Redesigning a nanobody against a helix-turn-helix protein

The target was a helix-turn-helix family protein from Eubacteriales: MKKSNFASNLTKLREMHGVTMDELSSHINVSKQSISKYEKGLIEPSYHTLVEISRAFNCSMDELTFGNITSVPKNPIELKVLIDRQFNDINQKLDEAKREIFNSIDEYFGYTQDDFLKK

The starting nanobody, numbered sequentially like the target, was: QVQLVESGGGLVQAGGSLRLSCAASGRTSSIKTMGWFRQAQGKEREFVATIYWSDGSTYYTNSVKGRFTISRDDATNTVYLQMNSLKPEDTAIYYCAAAREVYGVIIYNKAYYDYWGQGTQVTVSS

Modelled complex:
Amino acid sequence: MKKSNFASNLTKLREMHGVTMDELSSHINVSKQSISKYEKGLIEPSYHTLVEISRAFNCSMDELTFGNITSVPKNPIELKVLIDRQFNDINQKLDEAKREIFNSIDEYFGYTQDDFLKK
Amino acid sequence: QVQLVESGGGLVQAGGSLRLSCAASGRTSSIKTMGWFRQAQGKEREFVATIYWSDGSTYYTNSVKGRFTISRDDATNTVYLQMNSLKPEDTAIYYCAAAREVYGVIIYNKAYYDYWGQGTQVTVSS
């Protein structure tokens, strides 16, 4: 019997779909700790849990167990999740840049950040 | 094209209740799931609950299970979120969302949802 890829594949599927361990635990009714142990390869799921995971990610049990799931998006949903993460990162950097510009404006007019935080 | 309009938000004391409504109009026959996300100040928009249009199956984030109930009215294409035992941590802008495809765990990710309302504020005071 060939060695299972389940632990690695589960991690990849969860990350590619942008799903937290808490969300997955709620969806398939297992503890968050069990999901962590599955992903670390410390325990194996029951048959029922394996079926629920295959349904949760819309993949076959054969792909989940013996497939080679990668971090490369393979369908529109995974691609949208990746793009959404990239946009969130860009927006965070834009907010930081805006904050830095406002601080420079305050310095030009002789204000300090503490003066604006005083109520 | 689908338009979503939320209502029912407001200010409530901890332990209280609110009921949110979301009415869908336009080409609503393409919708497979409708639900709710929320965004607290300074945080990303997070999943709250959704209901499948085909069979009425419901899904909730863990922090609201047992307190919130999502329901639907097929005749009016309206989804409701009954929020009981409200906590200050529930304070957020609540967004109605709808998607044309549904399977498995993609219902938890905001990127999958095709249509969004403008949001309604829910504030829970301690």

All structures and binding outcomes here were predicted by modeling, and none was measured.

The first trial made V102Y and I106H in the nanobody's CDR3 loop. Val102 had no steady contact, while Ile106 lay against the target's Ile77. Predicted affinity rose sharply, and the pair became the reference, the design to edit and compare against. Tyr102 made a backbone hydrogen bond to the target's Asn58, and His106 packed on its His17 and Val81, also hydrogen bonding to His17. The pose shifted, giving up bonds from the nanobody framework to the target's Ser26 and gaining others to its Arg55 and Lys80. Histidine's ability to both pack and bond may have helped, though the substitutions were not tested separately.

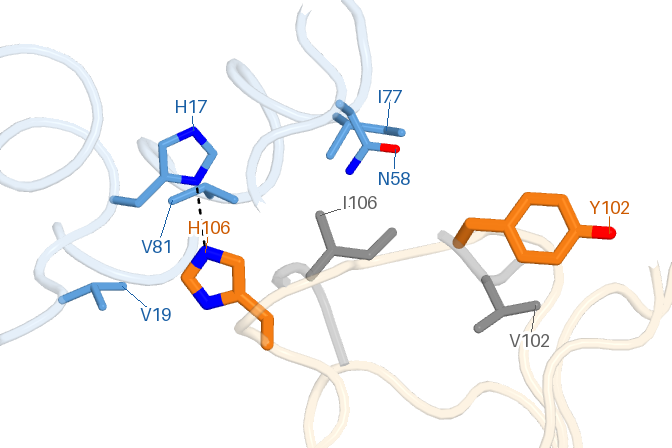
I106H and V102Y near the target's His17, Asn58 and Val81, with old side chains gray, new ones orange and target residues blue. Dashes in these pictures mark polar contacts in a single prediction; the text follows the consensus of the predictions, so the two can differ.

Next came K32N, S57V, Y103L and V105I. Lys32 in CDR1 had no steady partner, and Ser57 in CDR2 bonded to the target's Arg55. In CDR3, Tyr103 touched the target's Ile77 and Lys80, while Val105 sat among its Val19, His27, Ala56 and Phe57. This variant ranked better and became the reference. Ile105 kept a backbone bond to Ala56 and also reached the target's Leu24, plausibly filling that greasy pocket more fully. Leu103 retained Ile77, Val57 only grazed Arg55, and Asn32 stayed free. The nanobody's Glu101 gained packing on the target's Pro76, and Tyr102 moved its hydrogen bond to the Arg55 backbone.

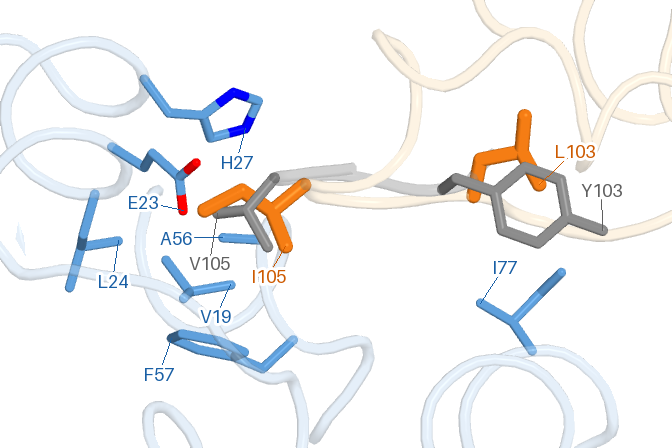
V105I and Y103L beside the target's Val19, Leu24, Phe57 and Ile77.

The third trial paired G104P with Y112E. Gly104 brushed the target's His27, Arg55 and Ala56, and CDR3's Tyr112 packed on its Ile77, Lys80 and Val81 while bonding to Asp84. The result was a much poorer predicted binder, with no reliable pose. Proline could have strained the loop, and glutamate could have been repelled by Asp84.

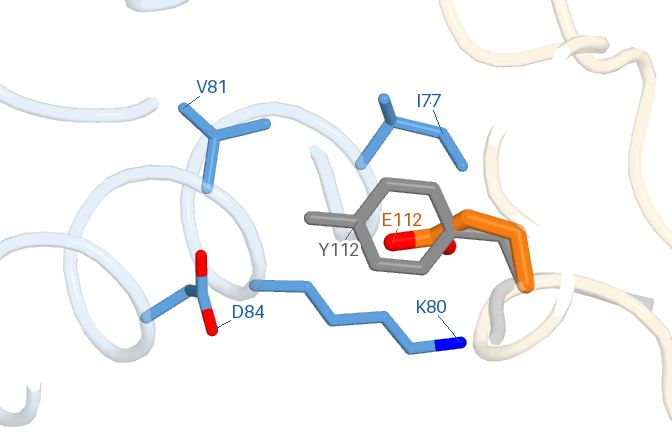
Y112E beside the target's Ile77, Lys80, Val81 and Asp84.

Y59N and G104K, again made on the second trial's design, replaced a CDR2 tyrosine resting on the target's His27 and the same lightly touching glycine. Predicted affinity fell steeply, and the model could not place the nanobody with confidence. A long, positive lysine may fit badly so close to the target's Arg55, and asparagine offers less packing surface than tyrosine.

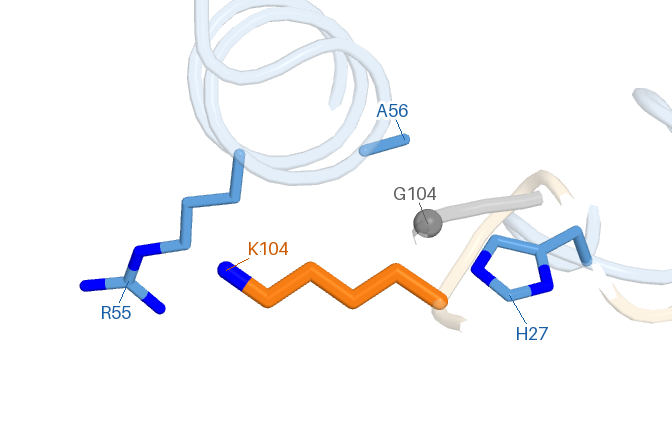
G104K near the target's His27, Arg55 and Ala56.

The fifth trial combined Y59H, I105Y, H106Y and I107T. Tyr59 and Ile107 leaned on the target's His27, Ile105 occupied the pocket, and His106 spanned its His17, Ile77 and Val81. The variant ranked far worse. Tyr106 kept those partners, but Tyr105 lost Leu24 and Phe57, His59 only skimmed His27, and Thr107 let go. Tyr102 and Tyr112 also lost their hydrogen bonds. Perhaps tyrosine was too bulky to settle into the pocket.

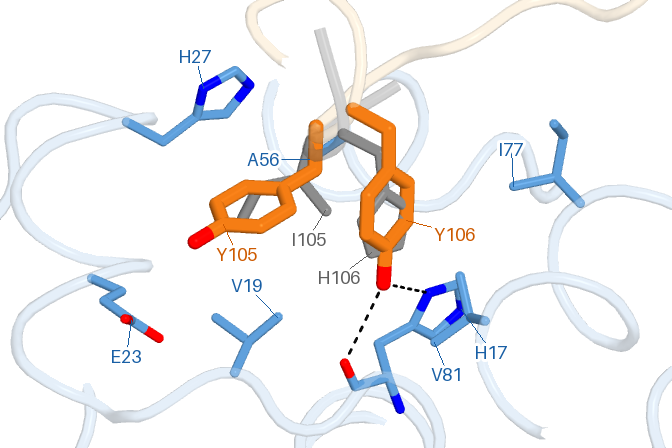
I105Y and H106Y among the target's His17, Val19, His27 and Val81.

D55E and I107L followed. The nanobody's Asp55, in CDR2, grazed the target's Arg55, and Ile107 packed on its His27. Predicted affinity was essentially unchanged, so the reference stayed. Glu55 made equally faint contact, and Leu107 touched His27 only lightly. Both substitutions preserved the original chemistry, which probably explains the tolerance.

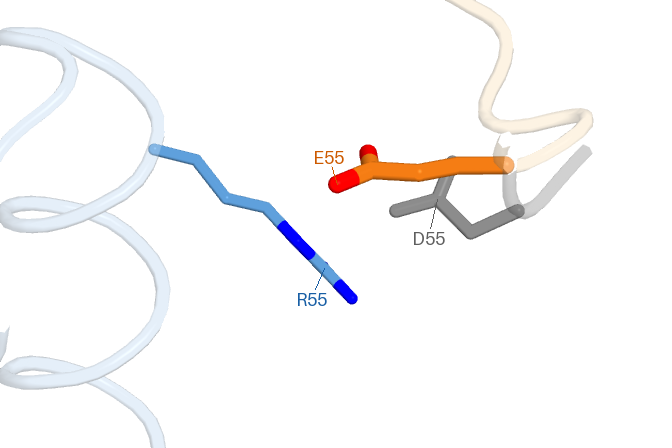
The nanobody's D55E next to the target's Arg55.

The seventh trial made E101Q, Y102R, L103A and I105W. Glu101 lay on the target's Pro76 and Ile77, Tyr102 on its Arg55 and Asn58, Leu103 on Ile77, and Ile105 in the pocket. This design ranked much worse and had no dependable pose. Tryptophan may have overfilled the pocket, while Arg102 risked repulsion from Arg55 and Ala103 offered little to pack with.

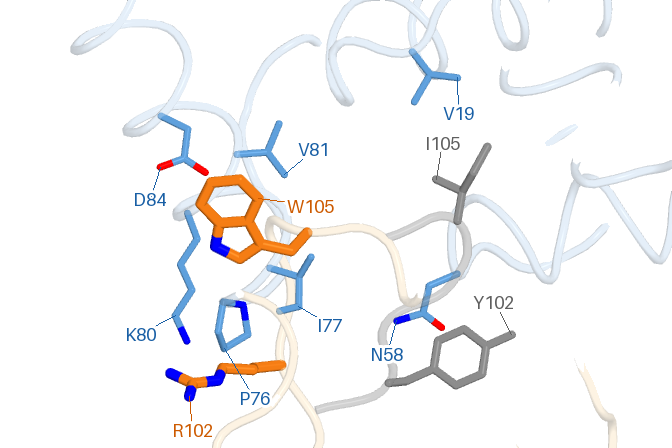
I105W and Y102R overlaid on the reference pose, with the target's Val19, Asn58, Ile77 and Lys80.

E101N, Y102D, L103Y and H106I changed the same three residues facing the target's Pro76, Arg55 and Ile77, plus the histidine bonded to its His17. Predicted affinity dropped a long way. Asn101 and Asp102 found no steady partners, though Tyr103 held Ile77. In a shifted pose, Ile106 moved onto the target's Val19, Ala56 and Phe57, Ile105 lost Leu24, and the framework bonded to Ser26 again. This resembled the starting arrangement, suggesting that Tyr102 and His106 helped hold the newer one.

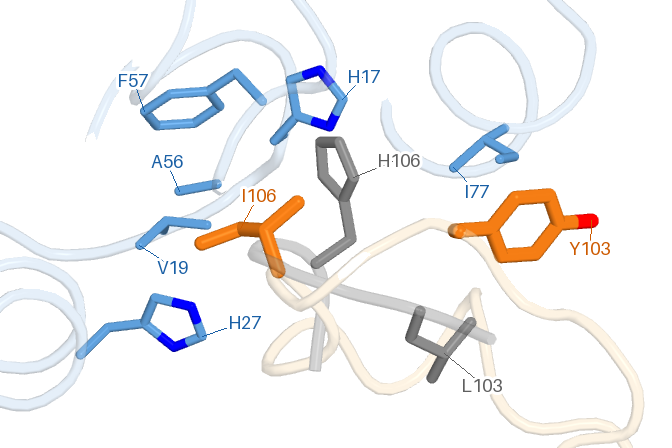
H106I and L103Y near the target's Val19, Phe57 and Ile77, with the reference overlaid on the variant's pose.

The ninth trial altered just that pair, through Y102E and H106K. The tyrosine had rested on the target's Arg55 and Asn58, and the histidine on its His17, Ile77 and Val81. The variant was a far poorer predicted binder and adopted a different pose. Glu102 had no steady contact, and Lys106 kept only packing on His17. Flexible, charged side chains seemed to be weak stand-ins for the rings.

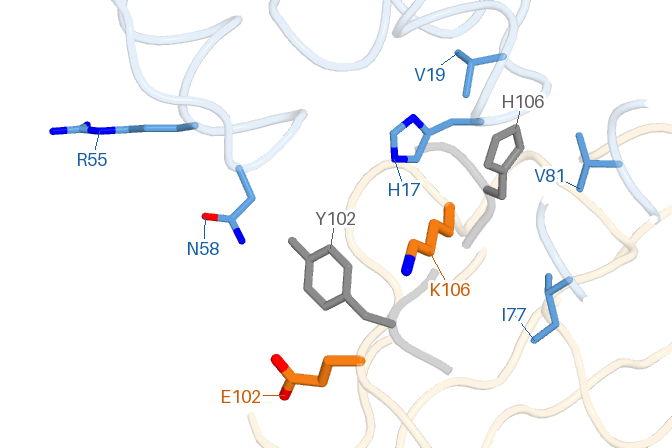
H106K and Y102E with the target's His17, Arg55, Asn58 and Val81.

Y59D, I105V, Y108D and Y112R came next. Tyr59 and CDR3's Tyr108 both packed on the target's His27, Tyr108 also bonding to it, while Ile105 filled the pocket and Tyr112 covered the helix around Lys80. The ranking was far worse, and no trustworthy pose emerged. Valine had fitted at 105 earlier, so stripping away the aromatic rings seems the likelier cause.

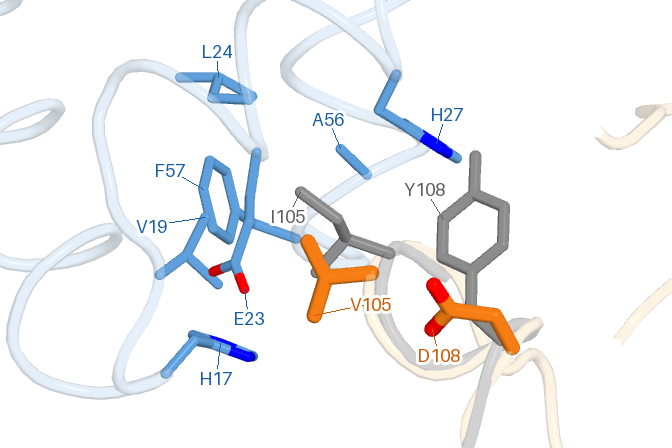
I105V and Y108D overlaid on the reference pose, near the target's Val19, Leu24, His27 and Phe57.

The eleventh trial used Y59H, Y102D, I107H and Y112R, replacing residues that touched the target's His27 (Tyr59 and Ile107), Arg55 (Tyr102) and the stretch from Ile77 to Asp84 (Tyr112). Predicted affinity fell heavily. Arg112 formed a salt bridge with Asp84 but lost the tyrosine's packing. His59 still packed on His27, His107 merely brushed it, and Asp102 made a backbone bond to the target's Asn58. Leu103, His106 and Tyr108 each lost contact too. The salt bridge apparently could not repay so much lost packing.

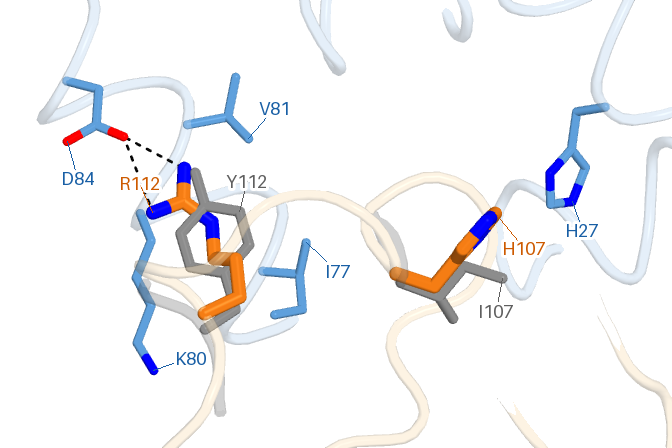
Y112R and I107H beside the target's His27, Lys80 and Asp84.

E101D, Y102D, G104S and Y108R were then tried together. Glu101 touched the target's Pro76 and Ile77, Tyr102 its Arg55 and Asn58, and Gly104 and Tyr108 its His27, the glycine only faintly. This one ranked much worse. Asp101 gained a salt bridge to the target's Lys80 and Arg108 kept a bond to His27, but neither retained its packing. Asp102 and Ser104 made only glancing contacts. Again, polar links seemed a poor trade for close surface contact.

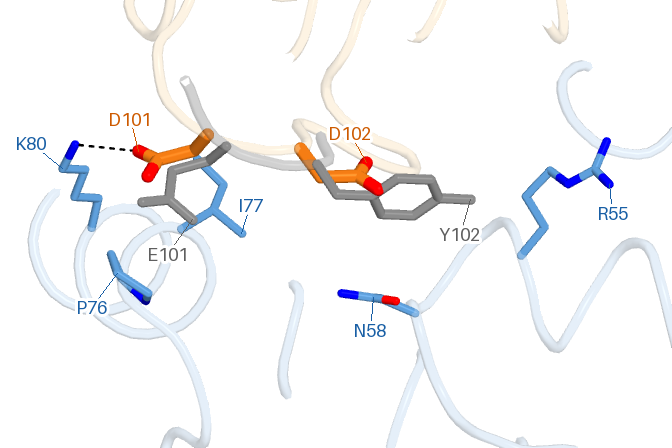
Y102D and E101D near the target's Arg55, Asn58, Pro76 and Lys80.

The thirteenth trial made L103Y, I105V, H106S and K110R. Leu103 touched the target's Ile77, Ile105 its pocket and His106 its His17, Ile77 and Val81, while Lys110 had no steady partner. A much poorer predicted binder resulted, without a reliable pose. Tyr103 and Val105 had both worked alongside His106 in the first trial, which casts suspicion on the small serine, though Arg110 cannot be cleared.

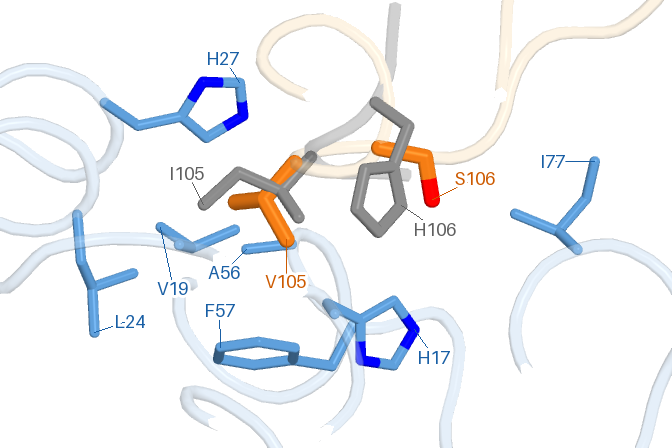
I105V and H106S among the target's His17, Val19, Leu24 and Ile77.

Y102V and H106A shrank the residues lying on the target's Arg55 and His17, respectively. Predicted affinity plunged, and the placement became uncertain. Valine restored the starting residue at 102, and alanine could supply neither histidine's hydrogen bond nor its reach. The result supported the importance of this pair without separating their roles.

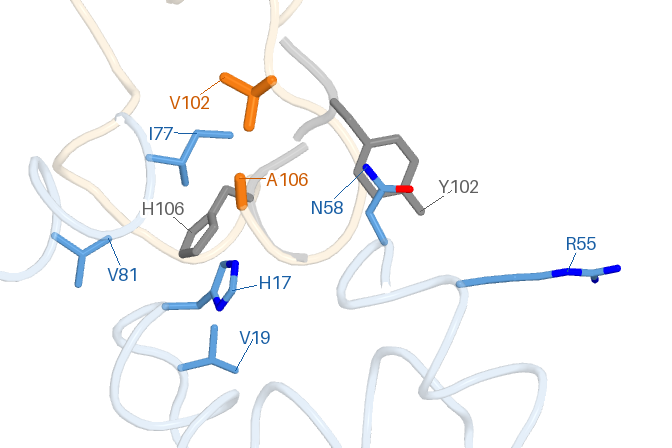
H106A and Y102V with the target's His17, Arg55, Asn58 and Val81.

In the fifteenth trial, Y59T and L103V shortened the side chains packed on the target's His27 and Ile77. The design ranked worse. Thr59 lost steady contact, and Val103 scarcely reached Ile77. Both were probably too short to meet their partners.

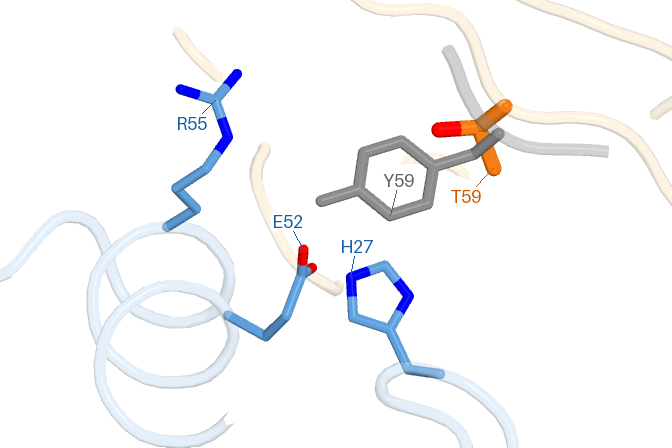
Y59T near the target's His27, Glu52 and Arg55.

V57P and Y112Q replaced a valine that grazed the target's Arg55 and the tyrosine spread across its Ile77, Lys80, Val81 and Asp84. Predicted affinity fell. Pro57 had no steady contact, and Gln112 kept only Ile77. Since Val57 had touched so little, losing the ring and its bond to Asp84 is the likelier explanation, though proline may also have disturbed CDR2.

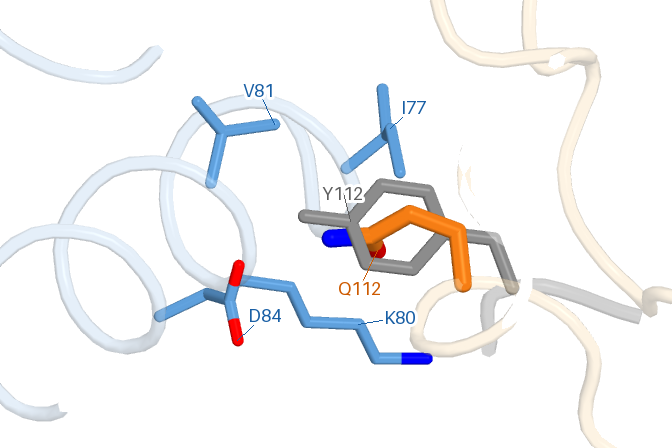
Y112Q beside the target's Ile77, Lys80, Val81 and Asp84.

The seventeenth trial combined Y102D, L103Y, I105V and H106I, changing the residues on the target's Arg55, Ile77, pocket and His17, in that order. It was a far poorer predicted binder, and the model settled on no convincing pose. The substitutions at 103, 105 and 106 restored starting residues and Asp102 removed a ring, so the variant probably undid the earlier gains in CDR3.

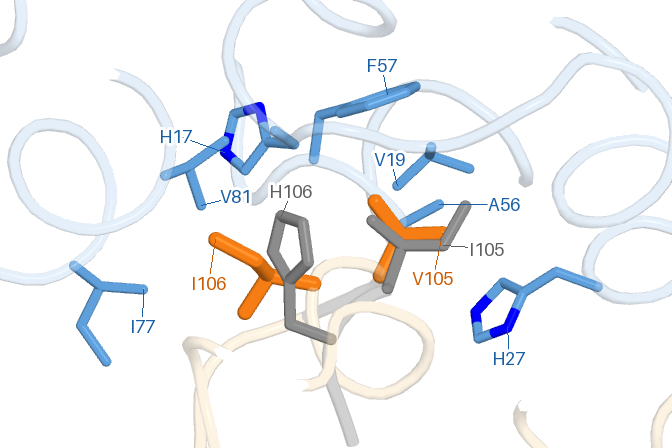
I105V and H106I among the target's His17, Val19, Phe57 and Val81.

D55T, G104K, I107V and Y112N followed. The nanobody's Asp55 and Gly104 lay lightly against the target's Arg55, Ile107 packed on its His27, and Tyr112 bonded to its Asp84 while covering the nearby helix. The variant ranked far worse, with no reliable pose. Crowding by Lys104 and loss of the Tyr112 ring were both plausible causes.

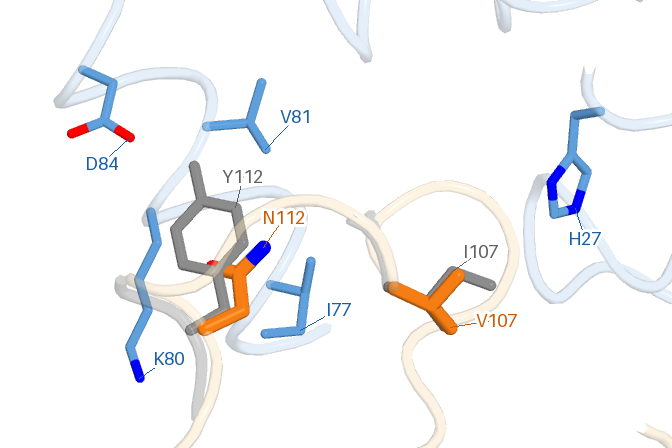
Y112N and I107V overlaid on the reference pose, with the target's His27, Ile77, Lys80 and Asp84.

The best design overall came from the second trial and carried K32N, S57V, V102Y, Y103L, V105I and I106H. It ranked far better than the start and had a confidently modeled interface.

Its sequence was: QVQLVESGGGLVQAGGSLRLSCAASGRTSSINTMGWFRQAQGKEREFVATIYWSDGVTYYTNSVKGRFTISRDDATNTVYLQMNSLKPEDTAIYYCAAAREYLGIHIYNKAYYDYWGQGTQVTVSS

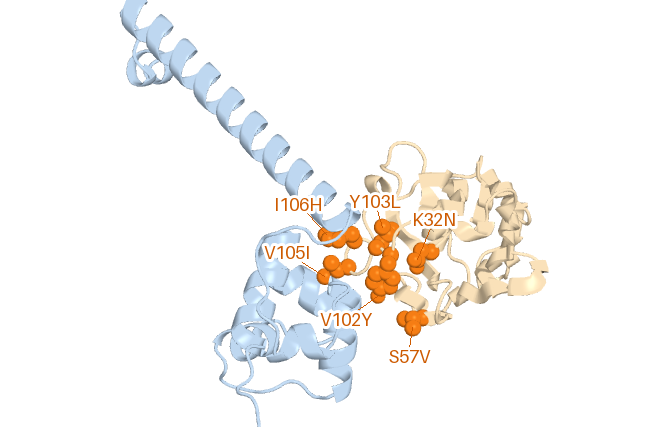
The whole final complex, with the target pale blue, the nanobody pale orange and side chains that differ from the start as orange spheres.

Against this target, the predictions favored close packing, mostly from CDR3, supported by hydrogen bonds. Position 105 suited a branched hydrophobic residue, with isoleucine reaching furthest among the target's Val19, Leu24, His27, Ala56 and Phe57 while its backbone bonded to Ala56. The nanobody's Tyr102 on the target's Arg55 and His106 on its His17 were the best-supported pair. The target's helical surface from Pro76 to Asp84 favored side chains large enough to cover it, namely Glu101, Leu103 and Tyr112. Its His27 favored the rings of Tyr59 and Tyr108, with isoleucine or leucine at 107.

The predictions argued against bulky aromatics at 105, replacing Gly104, shortening the packing residues, and exchanging rings for charged side chains, even where a salt bridge formed. Every trial changed several residues at once, so these preferences are firmer for the combinations than for any single position.